An arginine on one strand of the target, a GNAT-family acetyltransferase from Sulfobacillus, meets the starting minibinder in three ways: through a salt bridge, a backbone hydrogen bond and packing.

Target sequence: MIIKEVCTPGEWQLFRELLEEYASTLDFSLEFQNFSTEITNLSCMYGRPYGVAILALENTAALGCVAYRQRAPKTCEMKRLFVRPAYRQQGVARQLISRMMTIAKNDGYNVMRLDTVPSMTAAIHLYLSLGFHDIPAYYSNPVFGARFMEITLNHQKHDG

Starting binder, 64 residues: MSFLQRFLEKYKDKVSSRKELVDAFLEFEEEEIVDNVNDIVVVLKAVNAGDPKEAIKEVEKKAQ

Backbone model:
Amino acid sequence: MIIKEVCTPGEWQLFRELLEEYASTLDFSLEFQNFSTEITNLSCMYGRPYGVAILALENTAALGCVAYRQRAPKTCEMKRLFVRPAYRQQGVARQLISRMMTIAKNDGYNVMRLDTVPSMTAAIHLYLSLGFHDIPAYYSNPVFGARFMEITLNHQKHDG
Amino acid sequence: MSFLQRFLEKYKDKVSSRKELVDAFLEFEEEEIVDNVNDIVVVLKAVNAGDPKEAIKEVEKKAQ
């Protein structure tokens, strides 16, 4: 398995396909986040310099993805963590998150935020185990019991 | 006034670069406690298309 930053049109297409699959597995609509606008503008939203997307790949098959986007000059938001069902329970999500945290830290971000929903039990346990903690909501999420979390990536000012 | 119109009223004369425009918009979202995907896409597309002066004009057009 390799983890690779999304850069090419083909890689953006794989990312889109994973997100369409993700949306199809949910028992609620992502349209409260304007998903229809997001899915047609992925490279704009999650491409450099204001975002990053990564894929987990094995023999050209996409296993999963995650992205971040800038939320403030030193704060990013991790979004769209998805691992295909066939590849779950193999540490793929942990590797994707750990790599994204490293990328965001190297890009100069001090804080990574996320939101999640109560039904995402495995993801919540993983976030807690990595050191994420609950914070106040930073936007209106209509899903009952939605949680907002963050982790500090860099405790010192970056000099250059 | 729309969210974009309120943003422009506060910031359009205070930004001189593409990065400043994006940073100001995200700061405005933080102050307003919102996540406005439609509007951030407008801003990001505008800054990718040209210099900050043209980007502001594109955002103004979309705000109407």
């Amino acid at each position: 398995m390799i983890i690779k930053e999304v850069c090419t049109p083909g890689e953006w297409q794989l990312f889109r396909e994973l997100l369409e699959e993700y949306a199809s597995t949910l028992d609620f609509s992502l349209e409260f986040q304007n998903f229809s606008t997001e899915i047609t503008n992925l490279s704009c939203m999650y491409g450099r310099p204001y975002g990053v997307a990564i894929l987990a790949l094995e023999n050209t098959a996409a296993l999963g993805c995650v992205a971040y986007r800038q939320r403030a000059p030193k704060t990013c938001e991790m979004k769209r963590l998805f691992v295909r069902p066939a590849y779950r329970q193999q540490g793929v999500a942990r590797q994707l998150i750990s790599r994204m945290m490293t990328i965001a830290k190297n890009d100069g971000y001090n804080v990574m935020r996320l939101d999640t929903v109560p039904s995402m039990t495995a993801a919540i346990h993983l976030y807690l185990s990595l050191g994420f903690h609950d914070i106040p909501a930073y936007y209106s999420n209509p899903v009952f019991g939605a949680r907002f979390m963050e982790i500090t990536l860099n405790h010192q000012k970056h000099d250059g | 006034m729309s969210f974009l119109q309120r943003f422009l009223e506060k910031y359009k004369d205070k930004v001189s670069s593409r990065k400043e425009l994006v940073d100001a918009f995200l700061e405005f979202e933080e102050e307003e406690i919102v996540d406005n995907v439609n509007d951030i896409v407008v801003v990001l597309k505008a800054v990718n298309a040209g210099d900050p002066k043209e980007a502001i004009k594109e955002v103004e057009k979309k705000a109407q």

That arginine is R71, and it lies against the binder's helix 2 and the following loop. The binder's helix 3 runs along target T37, N41, C44 and M45 toward Y50. Nothing here has been made or assayed; structures and binding effects alike are predictions. Every change is to the binder, and the starting design is the first lead.

## Variant 1

Q: Choose one predicted label for E30->A: beneficial, detrimental, or neutral.

A: Strongly detrimental. Alanine removes the helix 2 carboxylate that forms a salt bridge with target R113, and the variant cannot be placed reliably. The starting design may depend on that bridge, and it remains the lead.

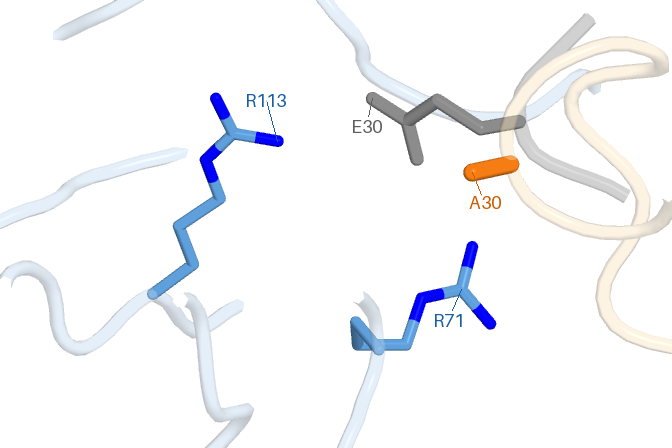
E30->A near target R71 and R113, with the old side chain gray, the new one orange and target residues blue. Throughout, dashed lines are the polar contacts of just the one model drawn; some don't hold up in repeat predictions, and the text doesn't count them.

## Variant 2

Q: By your best estimate, does I33->G/N48->L strengthen, weaken or preserve binding?

A: Weakens it greatly, by this estimate. Loop residue I33 only grazes target Y138, Y139 and S140, while N48 on helix 3 has no steady partner. No dependable binding arrangement emerges, which these sparse contacts do not explain.

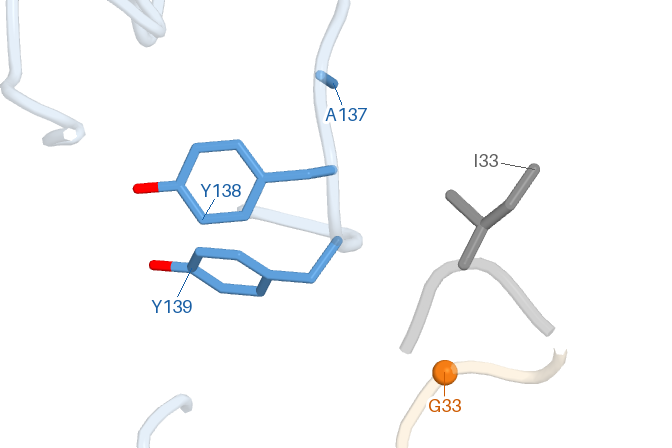
I33->G, overlaid on the earlier pose, beside target A137, Y138 and Y139.

## Variant 3

Q: Is the E29->F variant predicted to be the better binder?

A: No, predicted far worse. E29 on helix 2 brushes target R71, and with phenylalanine the binder's placement becomes uncertain. An acid may suit this positively charged neighborhood better than a bulky ring.

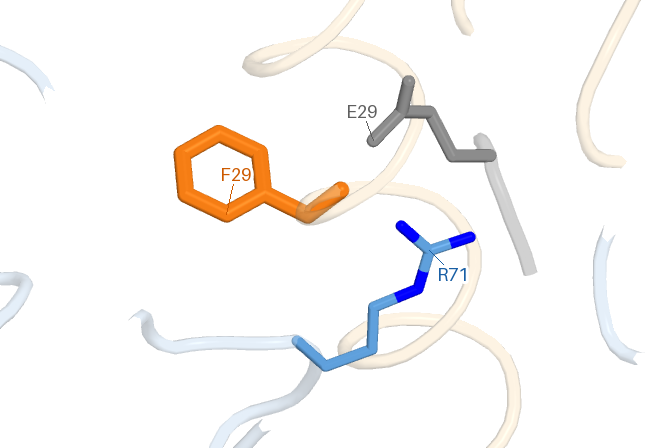
E29->F, overlaid on the earlier pose, beside target R71.

## Variant 4

Q: Does D35->T/K45->Q help or hurt?

A: Hurts, in the prediction. Loop residue D35 forms salt bridges with target R69 and R71, and K45 on helix 3 hydrogen-bonds to target N41. The variant has no clear placement. Losing the acid is a plausible cause, but the changes are not separated.

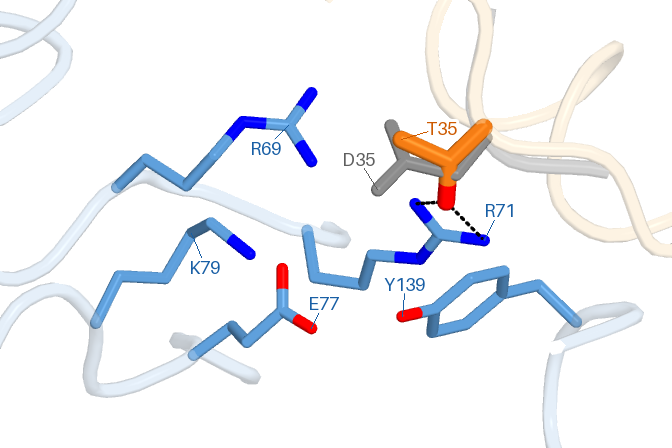
D35->T among target R69, R71, E77, K79 and Y139.

## Variant 5

Q: Which predicted label fits I33->G/P52->L: beneficial, detrimental, or neutral?

A: Strongly beneficial, and this becomes the current lead. Like isoleucine, G33 skims target Y138, Y139 and S140, while position 52 on helix 4 has no steady target contact either way. The contacts leave the gain unexplained. Since I33->G also appears in variant 2, the accompanying change evidently matters.

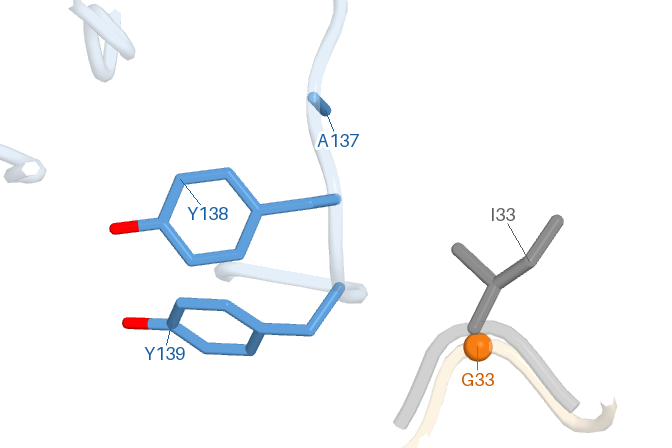
I33->G beside target A137, Y138 and Y139.

## Variant 6

Q: Would you estimate that V22->L/D35->L strengthens, weakens or preserves binding?

A: Weakens it, by this estimate. On helix 2, L22 rests against target Y50 as valine does, and binder D23 gains contact with target P73. L35 still lies against target R71 and Y139 but cannot form salt bridges with R69 and R71, which is the likelier cost.

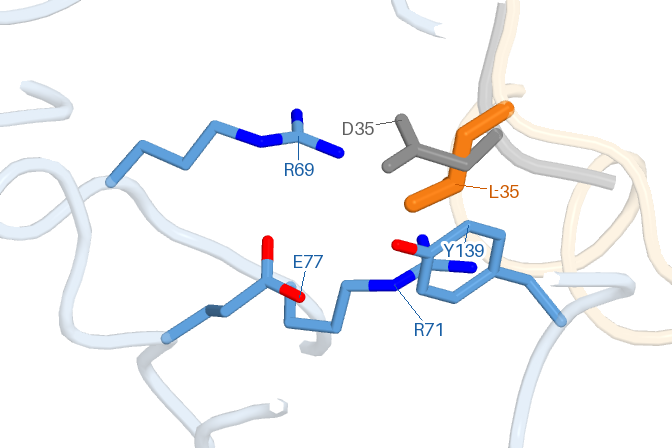
D35->L among target R69, R71, E77 and Y139.

## Variant 7

Q: Is D23->K/L26->H predicted to bind better than the current lead?

A: No, predicted much worse. On helix 2, position 23 loses its hydrogen bond to target Q70, and H26 touches Q70 but lacks leucine's contact with target R71. Binder E29, N36 and I40 gain contacts with target R69, N34 and M45 respectively, apparently too little to compensate.

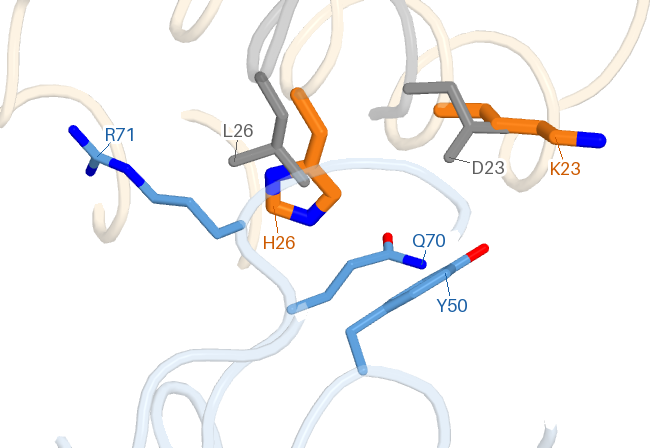
D23->K/L26->H near target Y50, Q70 and R71.

## Variant 8

Q: Does D35->L/I40->Q help or hurt predicted binding?

A: Hurts. On helix 3, Q40 turns a glancing contact with target R69 into a hydrogen bond, and binder E30 gains a salt bridge to target R71. But L35, now against target Q33 and Y139, forfeits aspartate's bridges. Every replacement of D35 so far accompanies a setback, suggesting that its charge matters.

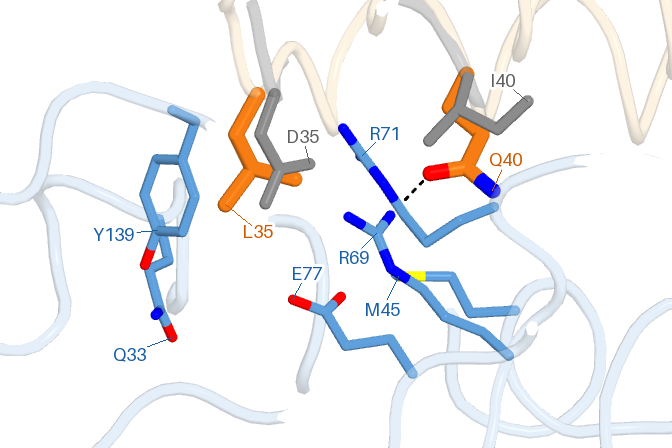
D35->L/I40->Q with target Q33, M45, R69, R71, E77 and Y139.

## Variant 9

Q: Choose one predicted label for V34->R/N48->L: beneficial, detrimental, or neutral.

A: Beneficial, and both changes join the current lead. Where V34 only brushes target R71 and Y139, R34 makes a backbone hydrogen bond to R71. Position 48 gains packing against target Y50, as does binder V47, while binder D23 meets target P73. Leucine plausibly suits the aromatic ring, though either change could be responsible, and variant 2 shows that N48->L guarantees no gain.

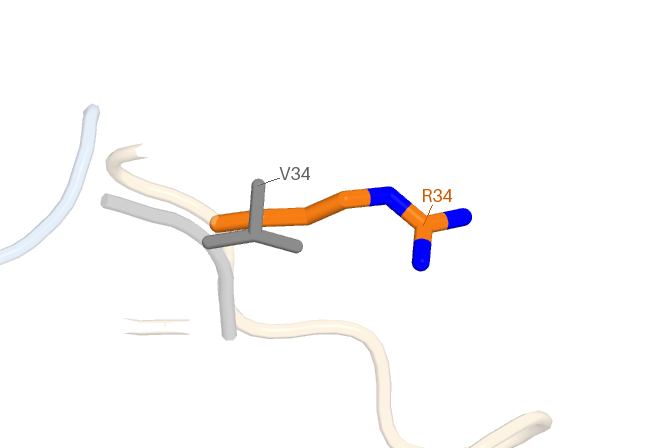
V34->R, with no target residue near enough to draw.

## Variant 10

Q: What is your estimate for L26->E: does it strengthen, weaken or preserve binding?

A: Weakens it sharply, by this estimate. L26 lies against target Q70 and R71, and glutamate leaves the complex poorly defined. Despite the arginine's charge, this spot seems to favor a nonpolar group against the carbon portions of those residues.

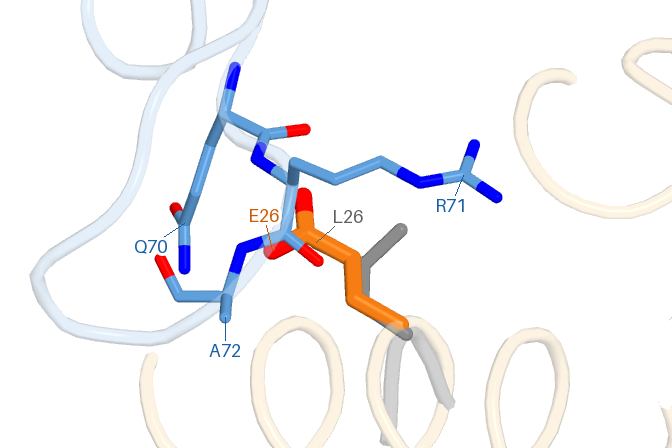
L26->E, overlaid on the earlier pose, beside target Q70, R71 and A72.

## Variant 11

Q: Is N36->E/V37->E predicted to be the better binder?

A: No, predicted far worse. Loop position 36 grazes target N34 either way. V37 on helix 3 nestles among target N34, T37, E38 and M45. E37 gains a salt bridge to target K79 but loses the backbone hydrogen bond to N34 and brings negative charge near E38. Binder D35 also loses its packing against target R71. Repulsion and disturbed packing may outweigh the new bridge.

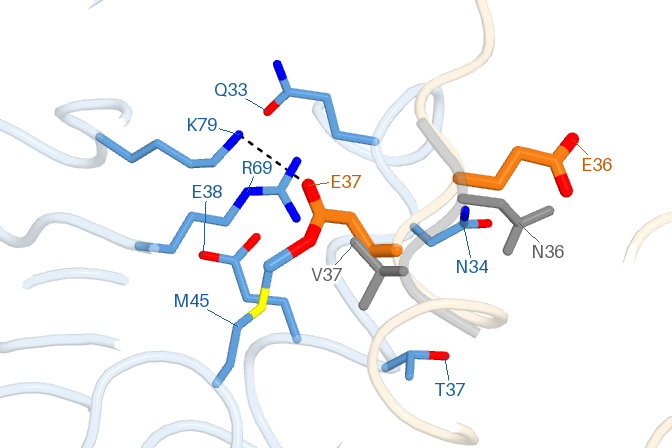
N36->E/V37->E among target residues including N34, T37, E38, M45 and K79.

## Variant 12

Q: Does V41->H/L48->N help or hurt?

A: Hurts badly, in the prediction. On helix 3, V41 sits against target N41 and M45, and L48 against target Y50. With both made polar, no trustworthy placement remains. Lost hydrophobic packing is a reasonable explanation, though each change's share is unknown.

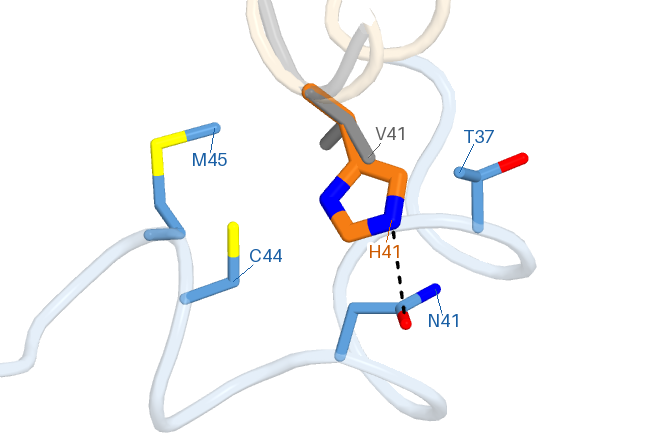
V41->H beside target T37, N41, C44 and M45.

## Variant 13

Q: Is L44->M/L48->T predicted to be beneficial, detrimental, or neutral?

A: Detrimental. M44 on helix 3 keeps leucine's contacts with target C44 and Y50. The shorter, polar T48 loses hold of Y50, as does binder V47, again suggesting that nonpolar cover for this ring is useful.

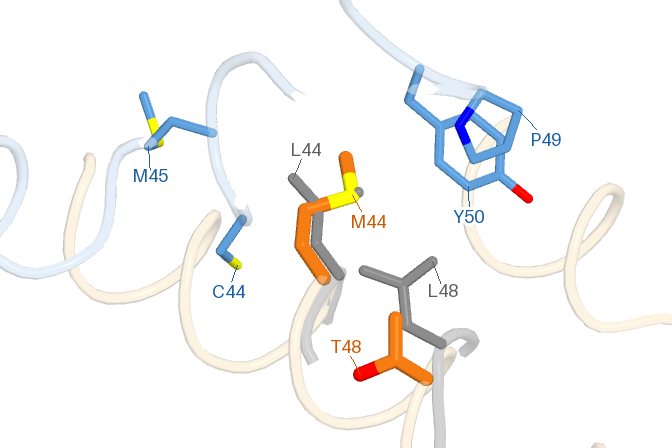
L44->M/L48->T beside target C44, M45, P49 and Y50.

## Variant 14

Q: By your best estimate, does L26->F/E30->A strengthen, weaken or preserve binding?

A: Roughly preserves it, by this estimate, and the current lead stays. F26 keeps the packing against target Q70 and R71, A30 gives up the bridge to target R113, and binder L48 gains contact with target C44. Compared with variant 1, the bridge looks dispensable here, perhaps because phenylalanine or the changes already adopted compensate.

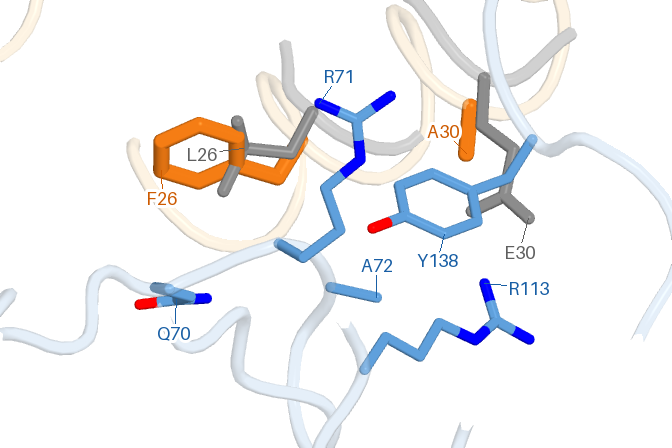
L26->F/E30->A near target Q70, R71, A72, R113 and Y138.

## Variant 15

Q: Is N36->Y/V47->L predicted to bind better than the current lead?

A: No, predicted much worse. Y36 loses asparagine's faint contact with target N34, while L47 on helix 3 still meets target Y50. Binder D23, D35 and V37 lose packing against target P73, R71 and E38 respectively, so the added bulk may shift the whole interface.

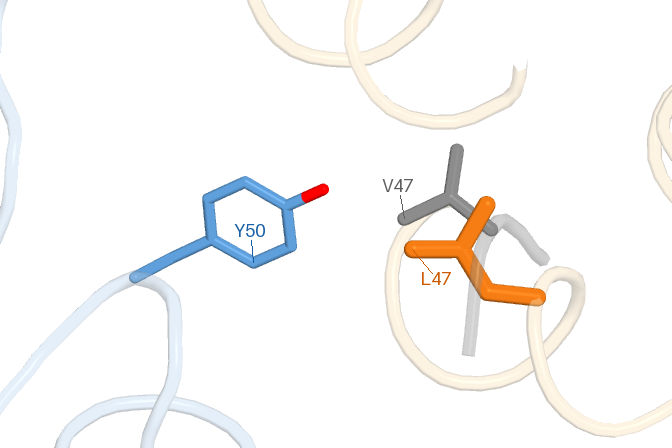
V47->L beside target Y50.

## Variant 16

Q: Does V22->Y help or hurt predicted binding?

A: Helps, and it becomes the current lead. Like valine, Y22 rests against target Y50, but its ring may offer a broader surface. Nearby, contact with target C44 passes from binder L44 to L48.

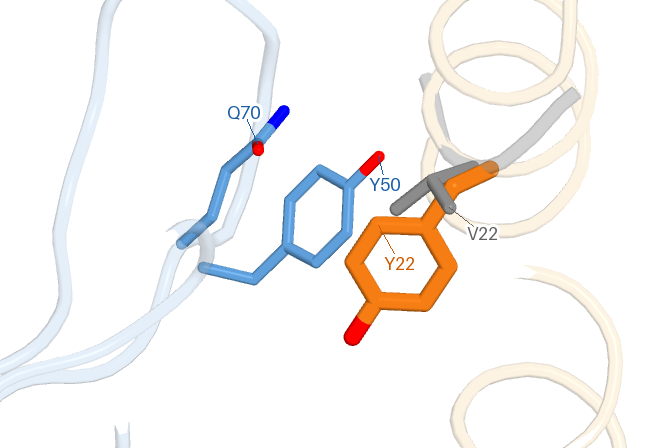
V22->Y beside target Y50 and Q70.

## What the target favors

The best design is variant 16, which carries V22->Y/I33->G/V34->R/N48->L/P52->L. It is predicted to bind far better than the start, with a confidently modelled interface.

Final binder: MSFLQRFLEKYKDKVSSRKELYDAFLEFEEEEGRDNVNDIVVVLKAVLAGDLKEAIKEVEKKAQ

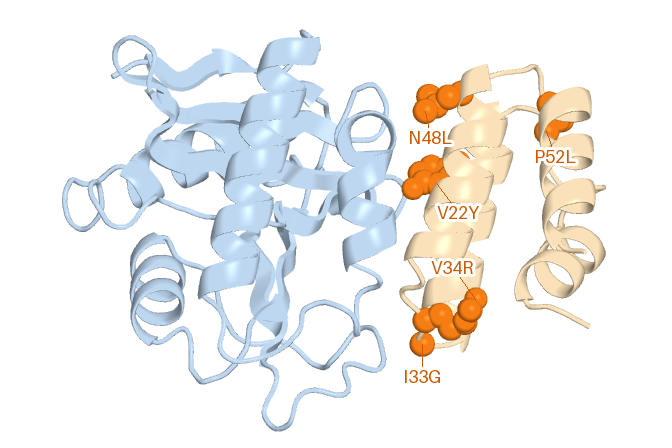
The final complex, with the target pale blue, the binder pale orange and side chains that differ from the start as orange spheres.

The predictions favor surrounding target Y50 with an aromatic ring at binder position 22 and nonpolar side chains at 44, 47 and 48. Small hydrophobic residues at 37 and 41 appear to suit the target helix around M45. Position 26 is best kept nonpolar against target Q70 and R71, with binder D23 hydrogen-bonding to Q70.

In the binder's loop, the predictions favor aspartate at 35, bridging target R69 and R71. G33 and R34 add backbone hydrogen bonds to target S140 and R71 in the final model. Binder E30 pairs with target R113, though its value depends on context.

They argue against acids at 26 or 37, polar residues at 41 and 48, phenylalanine at 29, added bulk at 36 and 47 together, and loss of the charge at 35. Apart from those at 26 and 29, these cautions rest on paired changes and are less certain.